Interviewer: What surface does this 68-residue minibinder cover on its target, a putative transcriptional regulator from Spirochaeta?

The target sequence is: MKKIAACCSPATPHDTPENRERYWQMARALGNPARLEIVSFLRSHAGCFTGNIVNSLPLAQATVSQHLKVLRSAGIIQGTTSGPATSYCLDARSLEWFAEQTRTMIPPGGSDA

The starting binder is: SDYWILVIIQFIIRLLLGKDPDEDIERLFELAKDNEKVQRLADELEEAKKSGNLEEEALKIFREILSS

Predicted complex (target, then binder):
Amino acid sequence: MKKIAACCSPATPHDTPENRERYWQMARALGNPARLEIVSFLRSHAGCFTGNIVNSLPLAQATVSQHLKVLRSAGIIQGTTSGPATSYCLDARSLEWFAEQTRTMIPPGGSDA
Amino acid sequence: SDYWILVIIQFIIRLLLGKDPDEDIERLFELAKDNEKVQRLADELEEAKKSGNLEEEALKIFREILSS
């Protein structure tokens, strides 16, 4: 049983004046299948350490580490150092914000000529 | 027109957040009125939902879109 409450930090301030820039930073970070697989893994295994991710996905350790840096920089995941290891969890509020922003940017039937 | 990439990313993210995919698939069919590519995407996701492999299939489709 994972320590979900201890892993998940407070919601990021995604209502900042830089909302457009943050949206595209998140979109670029999520626009990679390997990174989406990491996100999917963390949804199923909240509070996972880097080693858990490396052992569970067909990716080299250095590749996983680089993807985690990109995801963390974009605010998609939060890292908490507890002893010798960093545990990661999804920032669900940031992901919900991203999905809602995408919905408003691509309205049904109206903007696609 | 790269917004289809955003649409599939949004779909995957909402699925991972535990949202009911029926609403999102319905929205995809609405977006598909003038786009056969999006129509096929919506059809594939609906079939994947019935088979119970929706999360895996959505990621597979995303890979295919990016590799072409």

Designer: It covers a mostly helical face. Binder helix 1 lies across the target's hydrophobic W24, L30, L36, L95 and F98, helix 4 covers target G31 to P33, and helix 2 approaches target R103. Every structure and binding effect here is a computed prediction, with nothing measured.

Interviewer: The first mutation is L to F at position 59, in helix 4, where leucine touches target L36. True or false: it is predicted to favor binding.

Designer: True, and it becomes the current lead. F59 keeps target L36 and adds E37 and S40, so the larger ring probably covers more of that helix.

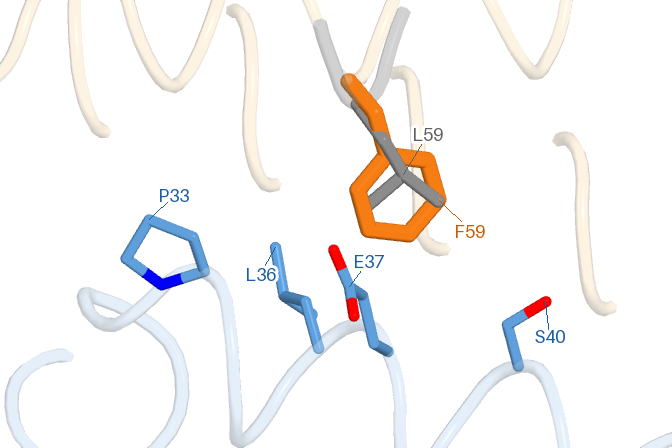
L to F at position 59 beside target L36, E37 and S40, with the old side chain gray, the new one orange and target residues blue. Dashes in these pictures mark polar contacts in a single prediction; the description keeps to bonds found in a majority of the models.

Interviewer: Next come I to L at position 9 and F to H at 62. I9, in helix 1, touches target L30 and F98; F62, in helix 4, covers target G31, N32, P33 and L36. Would dropping this variant mean missing a better binder?

Designer: No, predicted binding falls sharply. No reliable bound arrangement emerges, so contacts cannot tell us which mutation is responsible.

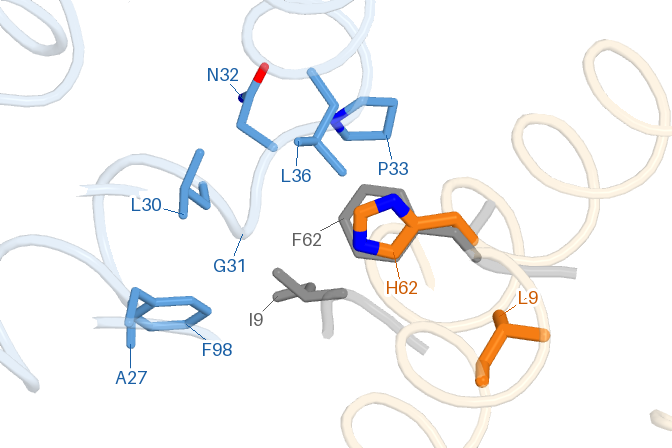
I to L at 9 and F to H at 62, overlaid on the earlier pose near target L30, P33 and F98.

Interviewer: In helix 1, Q10 touches target A99 and T102 and hydrogen-bonds to the A99 backbone; binder R14 also meets A99. Are Q to A at position 10 and R to N at 14 expected to enhance or reduce affinity?

Designer: To reduce it greatly. The binder's placement becomes uncertain, perhaps because the shorter side chains cannot reach that target helix.

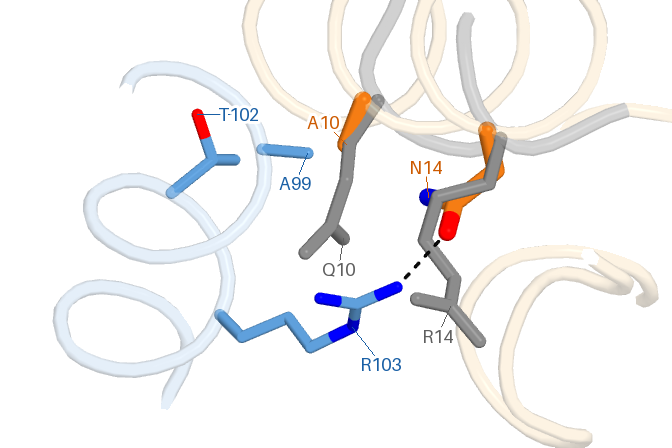
Q to A at 10 and R to N at 14, with target A99, T102 and R103.

Interviewer: L17, in helix 1, touches target A92, L95 and E96. R27, in helix 2, hydrogen-bonds to the backbone of target R103 and I106. How do L to V at position 17 and R to K at 27 affect the favorability of binding?

Designer: It drops steeply in the prediction, leaving no dependable complex. Valine may lack leucine's reach, or lysine may not reproduce arginine's hydrogen bonds.

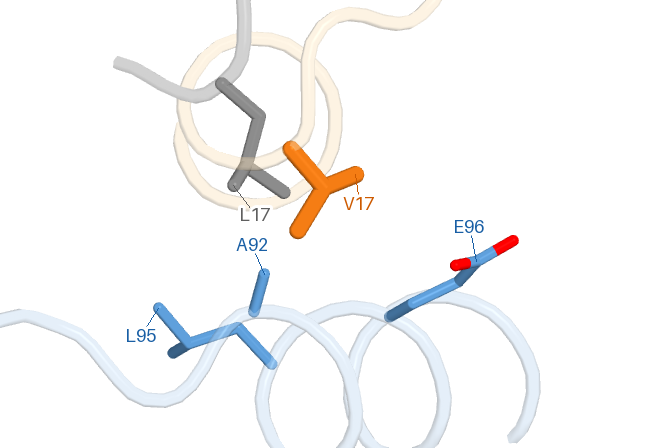
L to V at 17, with target A92, L95 and E96.

Interviewer: V7, in helix 1, contacts target I106, while the binder's loop residue K19 grazes target E96. What happens with V to Y at position 7 and K to N at 19?

Designer: Predicted binding goes far down. Tyrosine might be too bulky here, but there is no trustworthy structure to check.

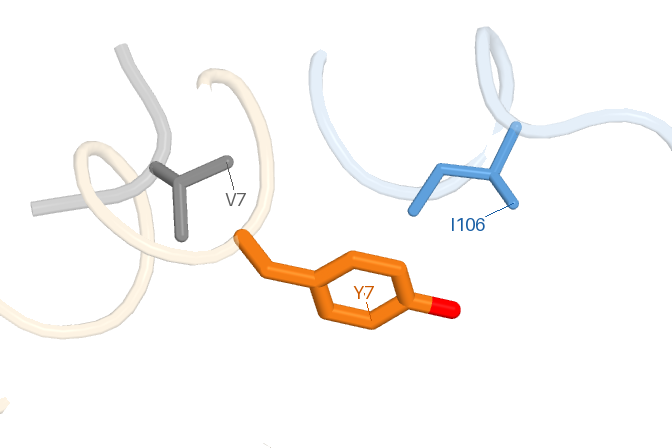
V to Y at 7, with target I106.

Interviewer: In helix 1, Y3 rests on target I106, and L15 has no lasting target contact. True or false: Y to R at position 3 with L to G at 15 would favor binding.

Designer: False; it is predicted to disfavor binding strongly, and no clear docking emerges. Losing the aromatic contact could matter, as could glycine loosening the helix.

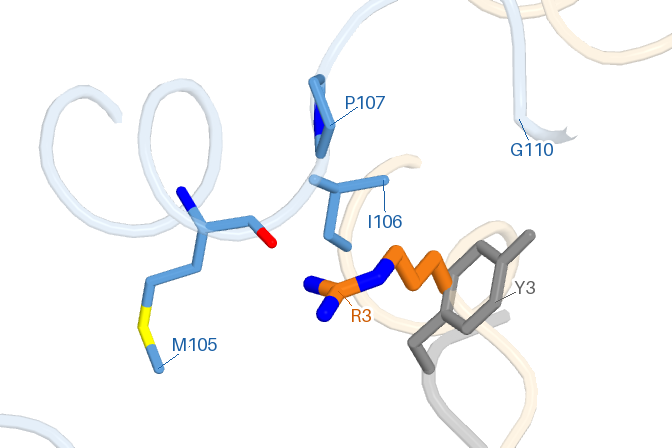
Y to R at 3, overlaid on the earlier pose near target M105, I106 and P107.

Interviewer: Now F to H at position 62 comes with L to F at 66. F62 covers target G31 to P33 and L36; L66, a helical turn along, touches target P33. Would skipping this pair mean missing a better binder?

Designer: Yes, it is predicted to bind better and becomes the current lead. H62 keeps those contacts and hydrogen-bonds to the target's L30 backbone, while F66 adds target G31. Elsewhere, target Y23 gains a contact, and V39, S40 and E37 each lose one. Exposed backbone around this loop plausibly suits a polar ring beside a flat one, though neither mutation is isolated. The result also casts suspicion on leucine at 9 in the earlier pair.

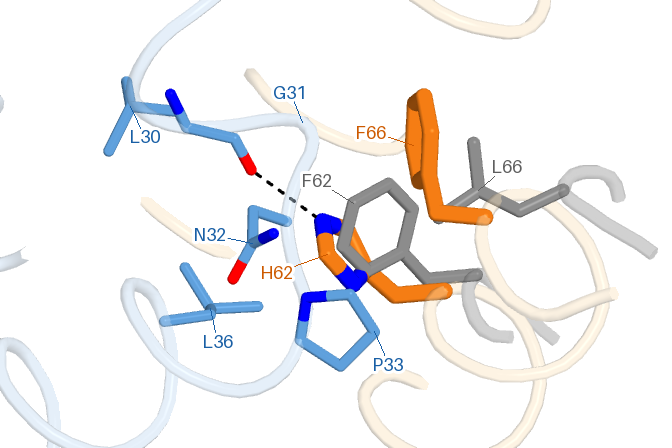
F to H at 62 and L to F at 66, with target L30, G31, N32, P33 and L36.

Interviewer: L6, in helix 1, now touches target Y23 and W24, and F66 covers target G31 and P33. Should L to Y at position 6 with F to S at 66 enhance or reduce affinity?

Designer: A large reduction is expected. Y6 contacts target A27 instead. S66 hydrogen-bonds to the target's G31 backbone, but binder H62 loses its bond. New contacts from binder I9 and Q10 apparently cannot make up for the losses.

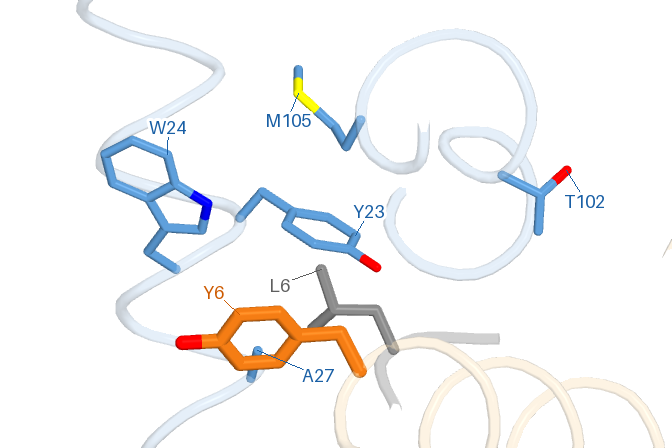
L to Y at 6, with target Y23, W24 and A27.

Interviewer: L16, in helix 1, touches target R43 and hydrogen-bonds to it through its own backbone; F66 covers target G31 and P33. How does binding favorability respond to L to Q at position 16 with F to Y at 66?

Designer: It is computed to fall a long way. Yet Q16 touches target S40 and bonds to R43, and Y66 keeps the loop contacts. The contacts don't explain this, though partly burying new polar groups may be costly.

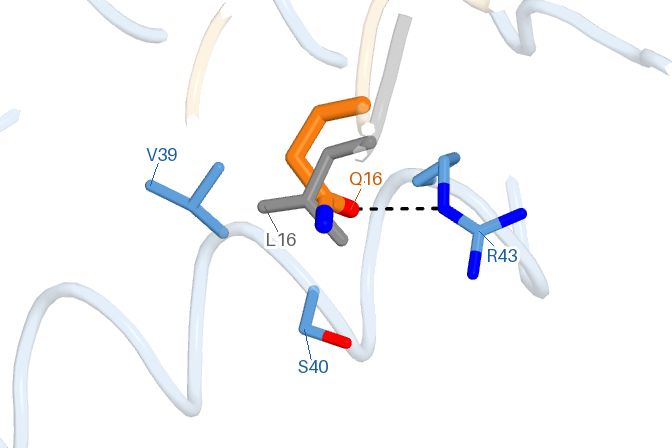
L to Q at 16, with target V39, S40 and R43.

Interviewer: I12, in helix 1, leans on target L36. What happens with I to V at position 12?

Designer: Predicted binding stays about the same. Valine still reaches L36, suggesting the extra methyl group matters little. The current lead keeps isoleucine.

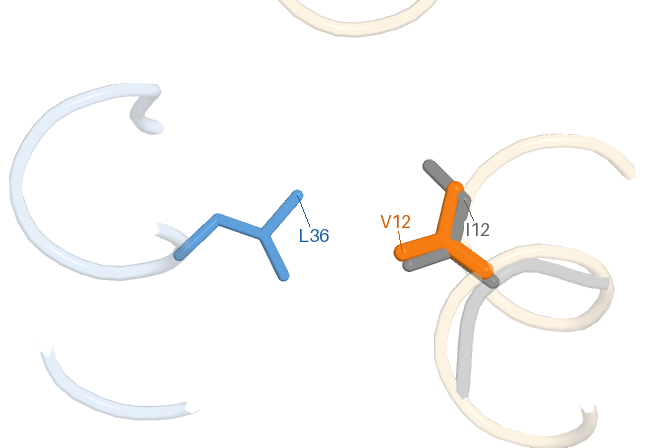
I to V at 12, with target L36.

Interviewer: L6 meets target Y23 and W24, while I13, on the same binder helix, meets target L30 and L95. True or false: L to I at position 6 with I to E at 13 would favor binding.

Designer: False; modelled binding is much weaker, with no settled placement. A charge against two leucines is a likely cause, although branching at 6 may contribute.

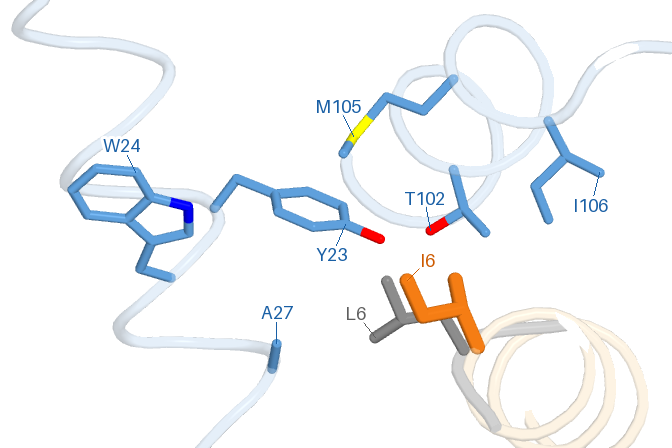
L to I at 6, with target Y23, W24 and A27.

Interviewer: Take Q to I at position 10 alone. Glutamine touches target A99 and T102 and bonds to the A99 backbone. Would leaving this out cost us a better binder?

Designer: No, predicted binding declines sharply. I10 keeps both contacts and adds target F98, but its side chain cannot hydrogen-bond. This site may prefer a flexible, polar residue.

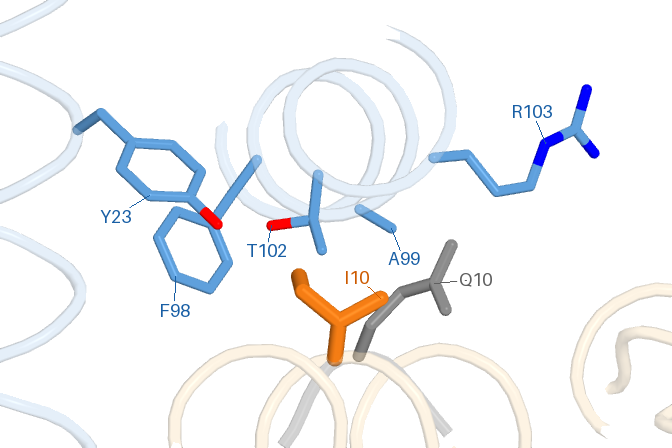
Q to I at 10, with target F98, A99 and T102.

Interviewer: R27 lies against target R103 and bonds to the I106 backbone; F66 covers target G31 and P33. Is R to E at position 27 with F to L at 66 expected to raise or lower affinity?

Designer: To lower it. E27 forms a salt bridge with target R103, and L66 still touches the loop. Losing the backbone bond or the aromatic ring may outweigh the new charge pair.

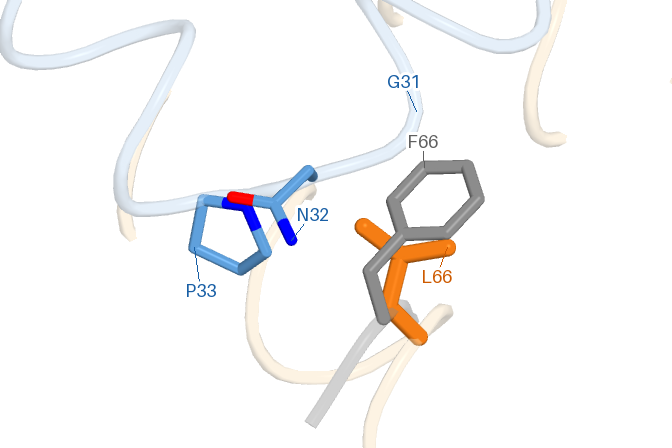
F to L at 66, with target G31, N32 and P33.

Interviewer: R27 has those same contacts, and its helix 2 neighbor L31 just brushes target P107. How do R to F at position 27 and L to V at 31 affect binding favorability?

Designer: It rises in the prediction, and both enter the current lead. F27 rests on target R103, V31 makes no consistent contact, and binder Y3 gains target T102 and P107, including a hydrogen bond to the T102 backbone. Removing a positive charge near R103 may help, as may the reseated Y3, but the credit belongs to the pair.

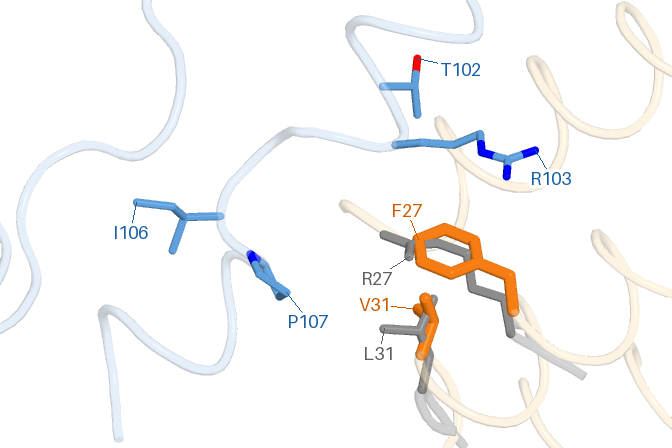
R to F at 27 and L to V at 31, with target T102, R103, I106 and P107.

Interviewer: E23, in helix 2, has no regular target partner. R63, in helix 4, touches target P33 and forms a salt bridge with E37. What happens with E to R at position 23 and R to Q at 63?

Designer: Predicted binding stays roughly put, so neither is kept. R23 sits near the like-charged target R103, and Q63 retains only P33. The salt bridge therefore seems dispensable.

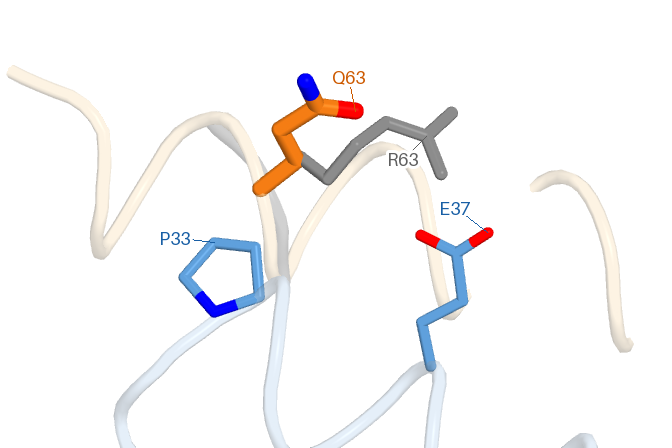
R to Q at 63, with target P33 and E37.

Interviewer: Again, L6 touches target Y23 and W24, and I13 touches target L30 and L95. True or false: L to V at position 6 with I to R at 13 would favor binding.

Designer: False; predicted binding is far poorer, with no credible complex. The hydrophobic patch probably rejects either charge, though both variants at 13 also alter position 6.

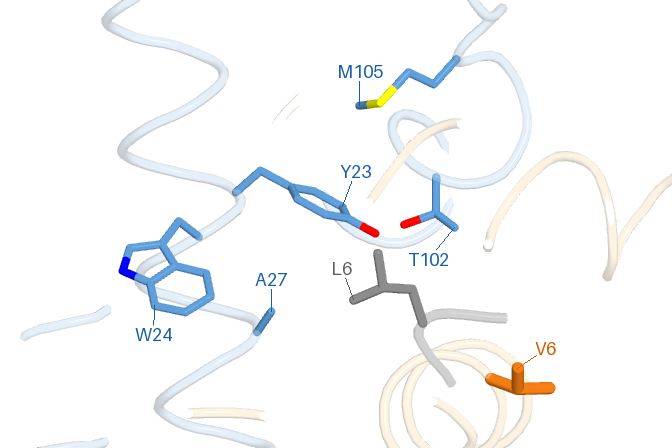
L to V at 6, with target Y23, W24 and A27.

Interviewer: V7 now only skims target T102. If I pass over V to I at position 7, do I miss a better binder?

Designer: No, modelled binding declines. I7 reaches target I106, as do binder F27 and V31, but Y3 loses its contact and hydrogen bond with target T102. The added bulk may displace a more useful interaction.

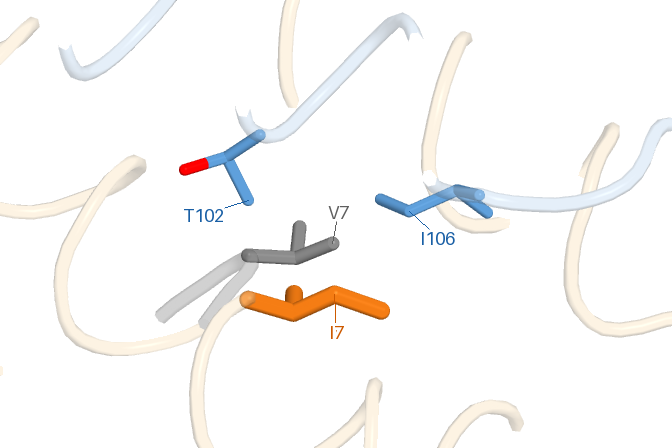
V to I at 7, with target T102 and I106.

Interviewer: R14 touches target A99 near the positive R103, and F66 covers target G31 and P33. Would R to I at position 14 with F to M at 66 enhance or reduce affinity?

Designer: It is expected to reduce it heavily, despite removing a like charge. The docking is too uncertain to show why; arginine's reach or phenylalanine's flat face may be missed.

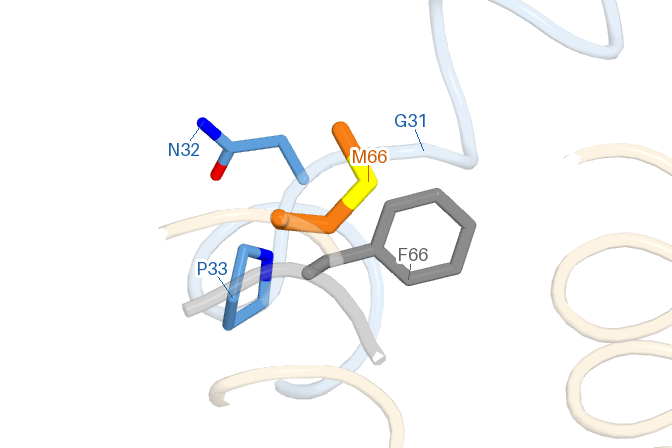
F to M at 66, with target G31, N32 and P33.

Interviewer: H62 bonds to the target's L30 backbone and covers G31 to P33 and L36. How does H to Y at position 62 affect binding favorability?

Designer: It is predicted to drop greatly. Y62 keeps those contacts and adds a bond to the target's N32 backbone, but the binder shifts, and Y3 loses target T102 and P107. The longer ring probably fits at the expense of contacts elsewhere.

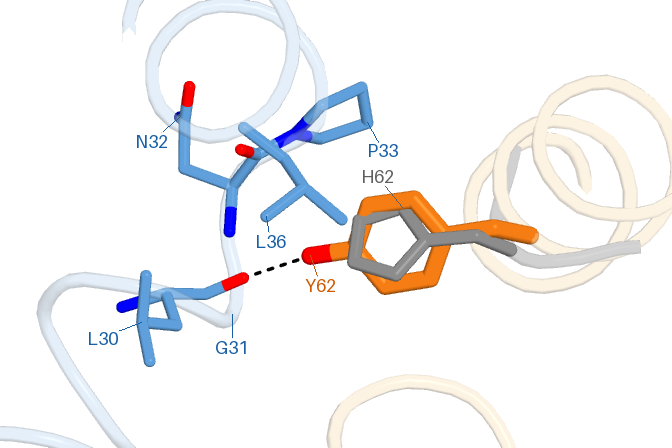
H to Y at 62, with target L30, G31, N32, P33 and L36.

Interviewer: Which design comes out best overall?

Designer: The one carrying F27, V31, F59, H62 and F66. It is predicted to bind far better than the start, with a confidently modelled interface.

Its sequence is: SDYWILVIIQFIIRLLLGKDPDEDIEFLFEVAKDNEKVQRLADELEEAKKSGNLEEEAFKIHREIFSS

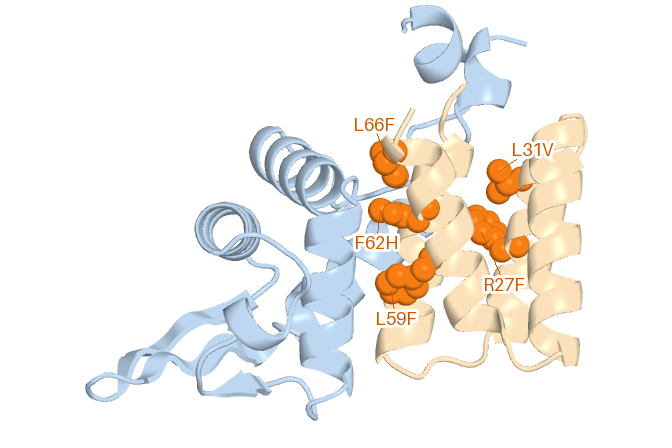
The final complex, with the target pale blue, the binder pale orange and side chains that differ from the start as orange spheres.

Interviewer: What does this target want from a binder?

Designer: The predictions favor a hydrophobic stripe on helix 1: L6 against target Y23 and W24, and I9, I13 and L17 across target L30, F98 and L95. They also favor glutamine at 10, a small valine at 7, and Y3 seated on target T102.

On helix 4 they favor rings: F59 over target L36 and S40, and H62 with F66 against the target's G31 to P33 loop, the histidine bonding to nearby backbone. On helix 2 they favor F27 against target R103, together with valine at 31. Positions 12, 23 and 63 appear more forgiving.

They argue against isoleucine at 7 or 10 and tyrosine at 62. Paired mutations, less conclusively, warn against charge at 13, polar replacements at 16 or 66, and glycine within helix 1. Above all, avoid gaining a local contact at the price of unseating the rest of the interface.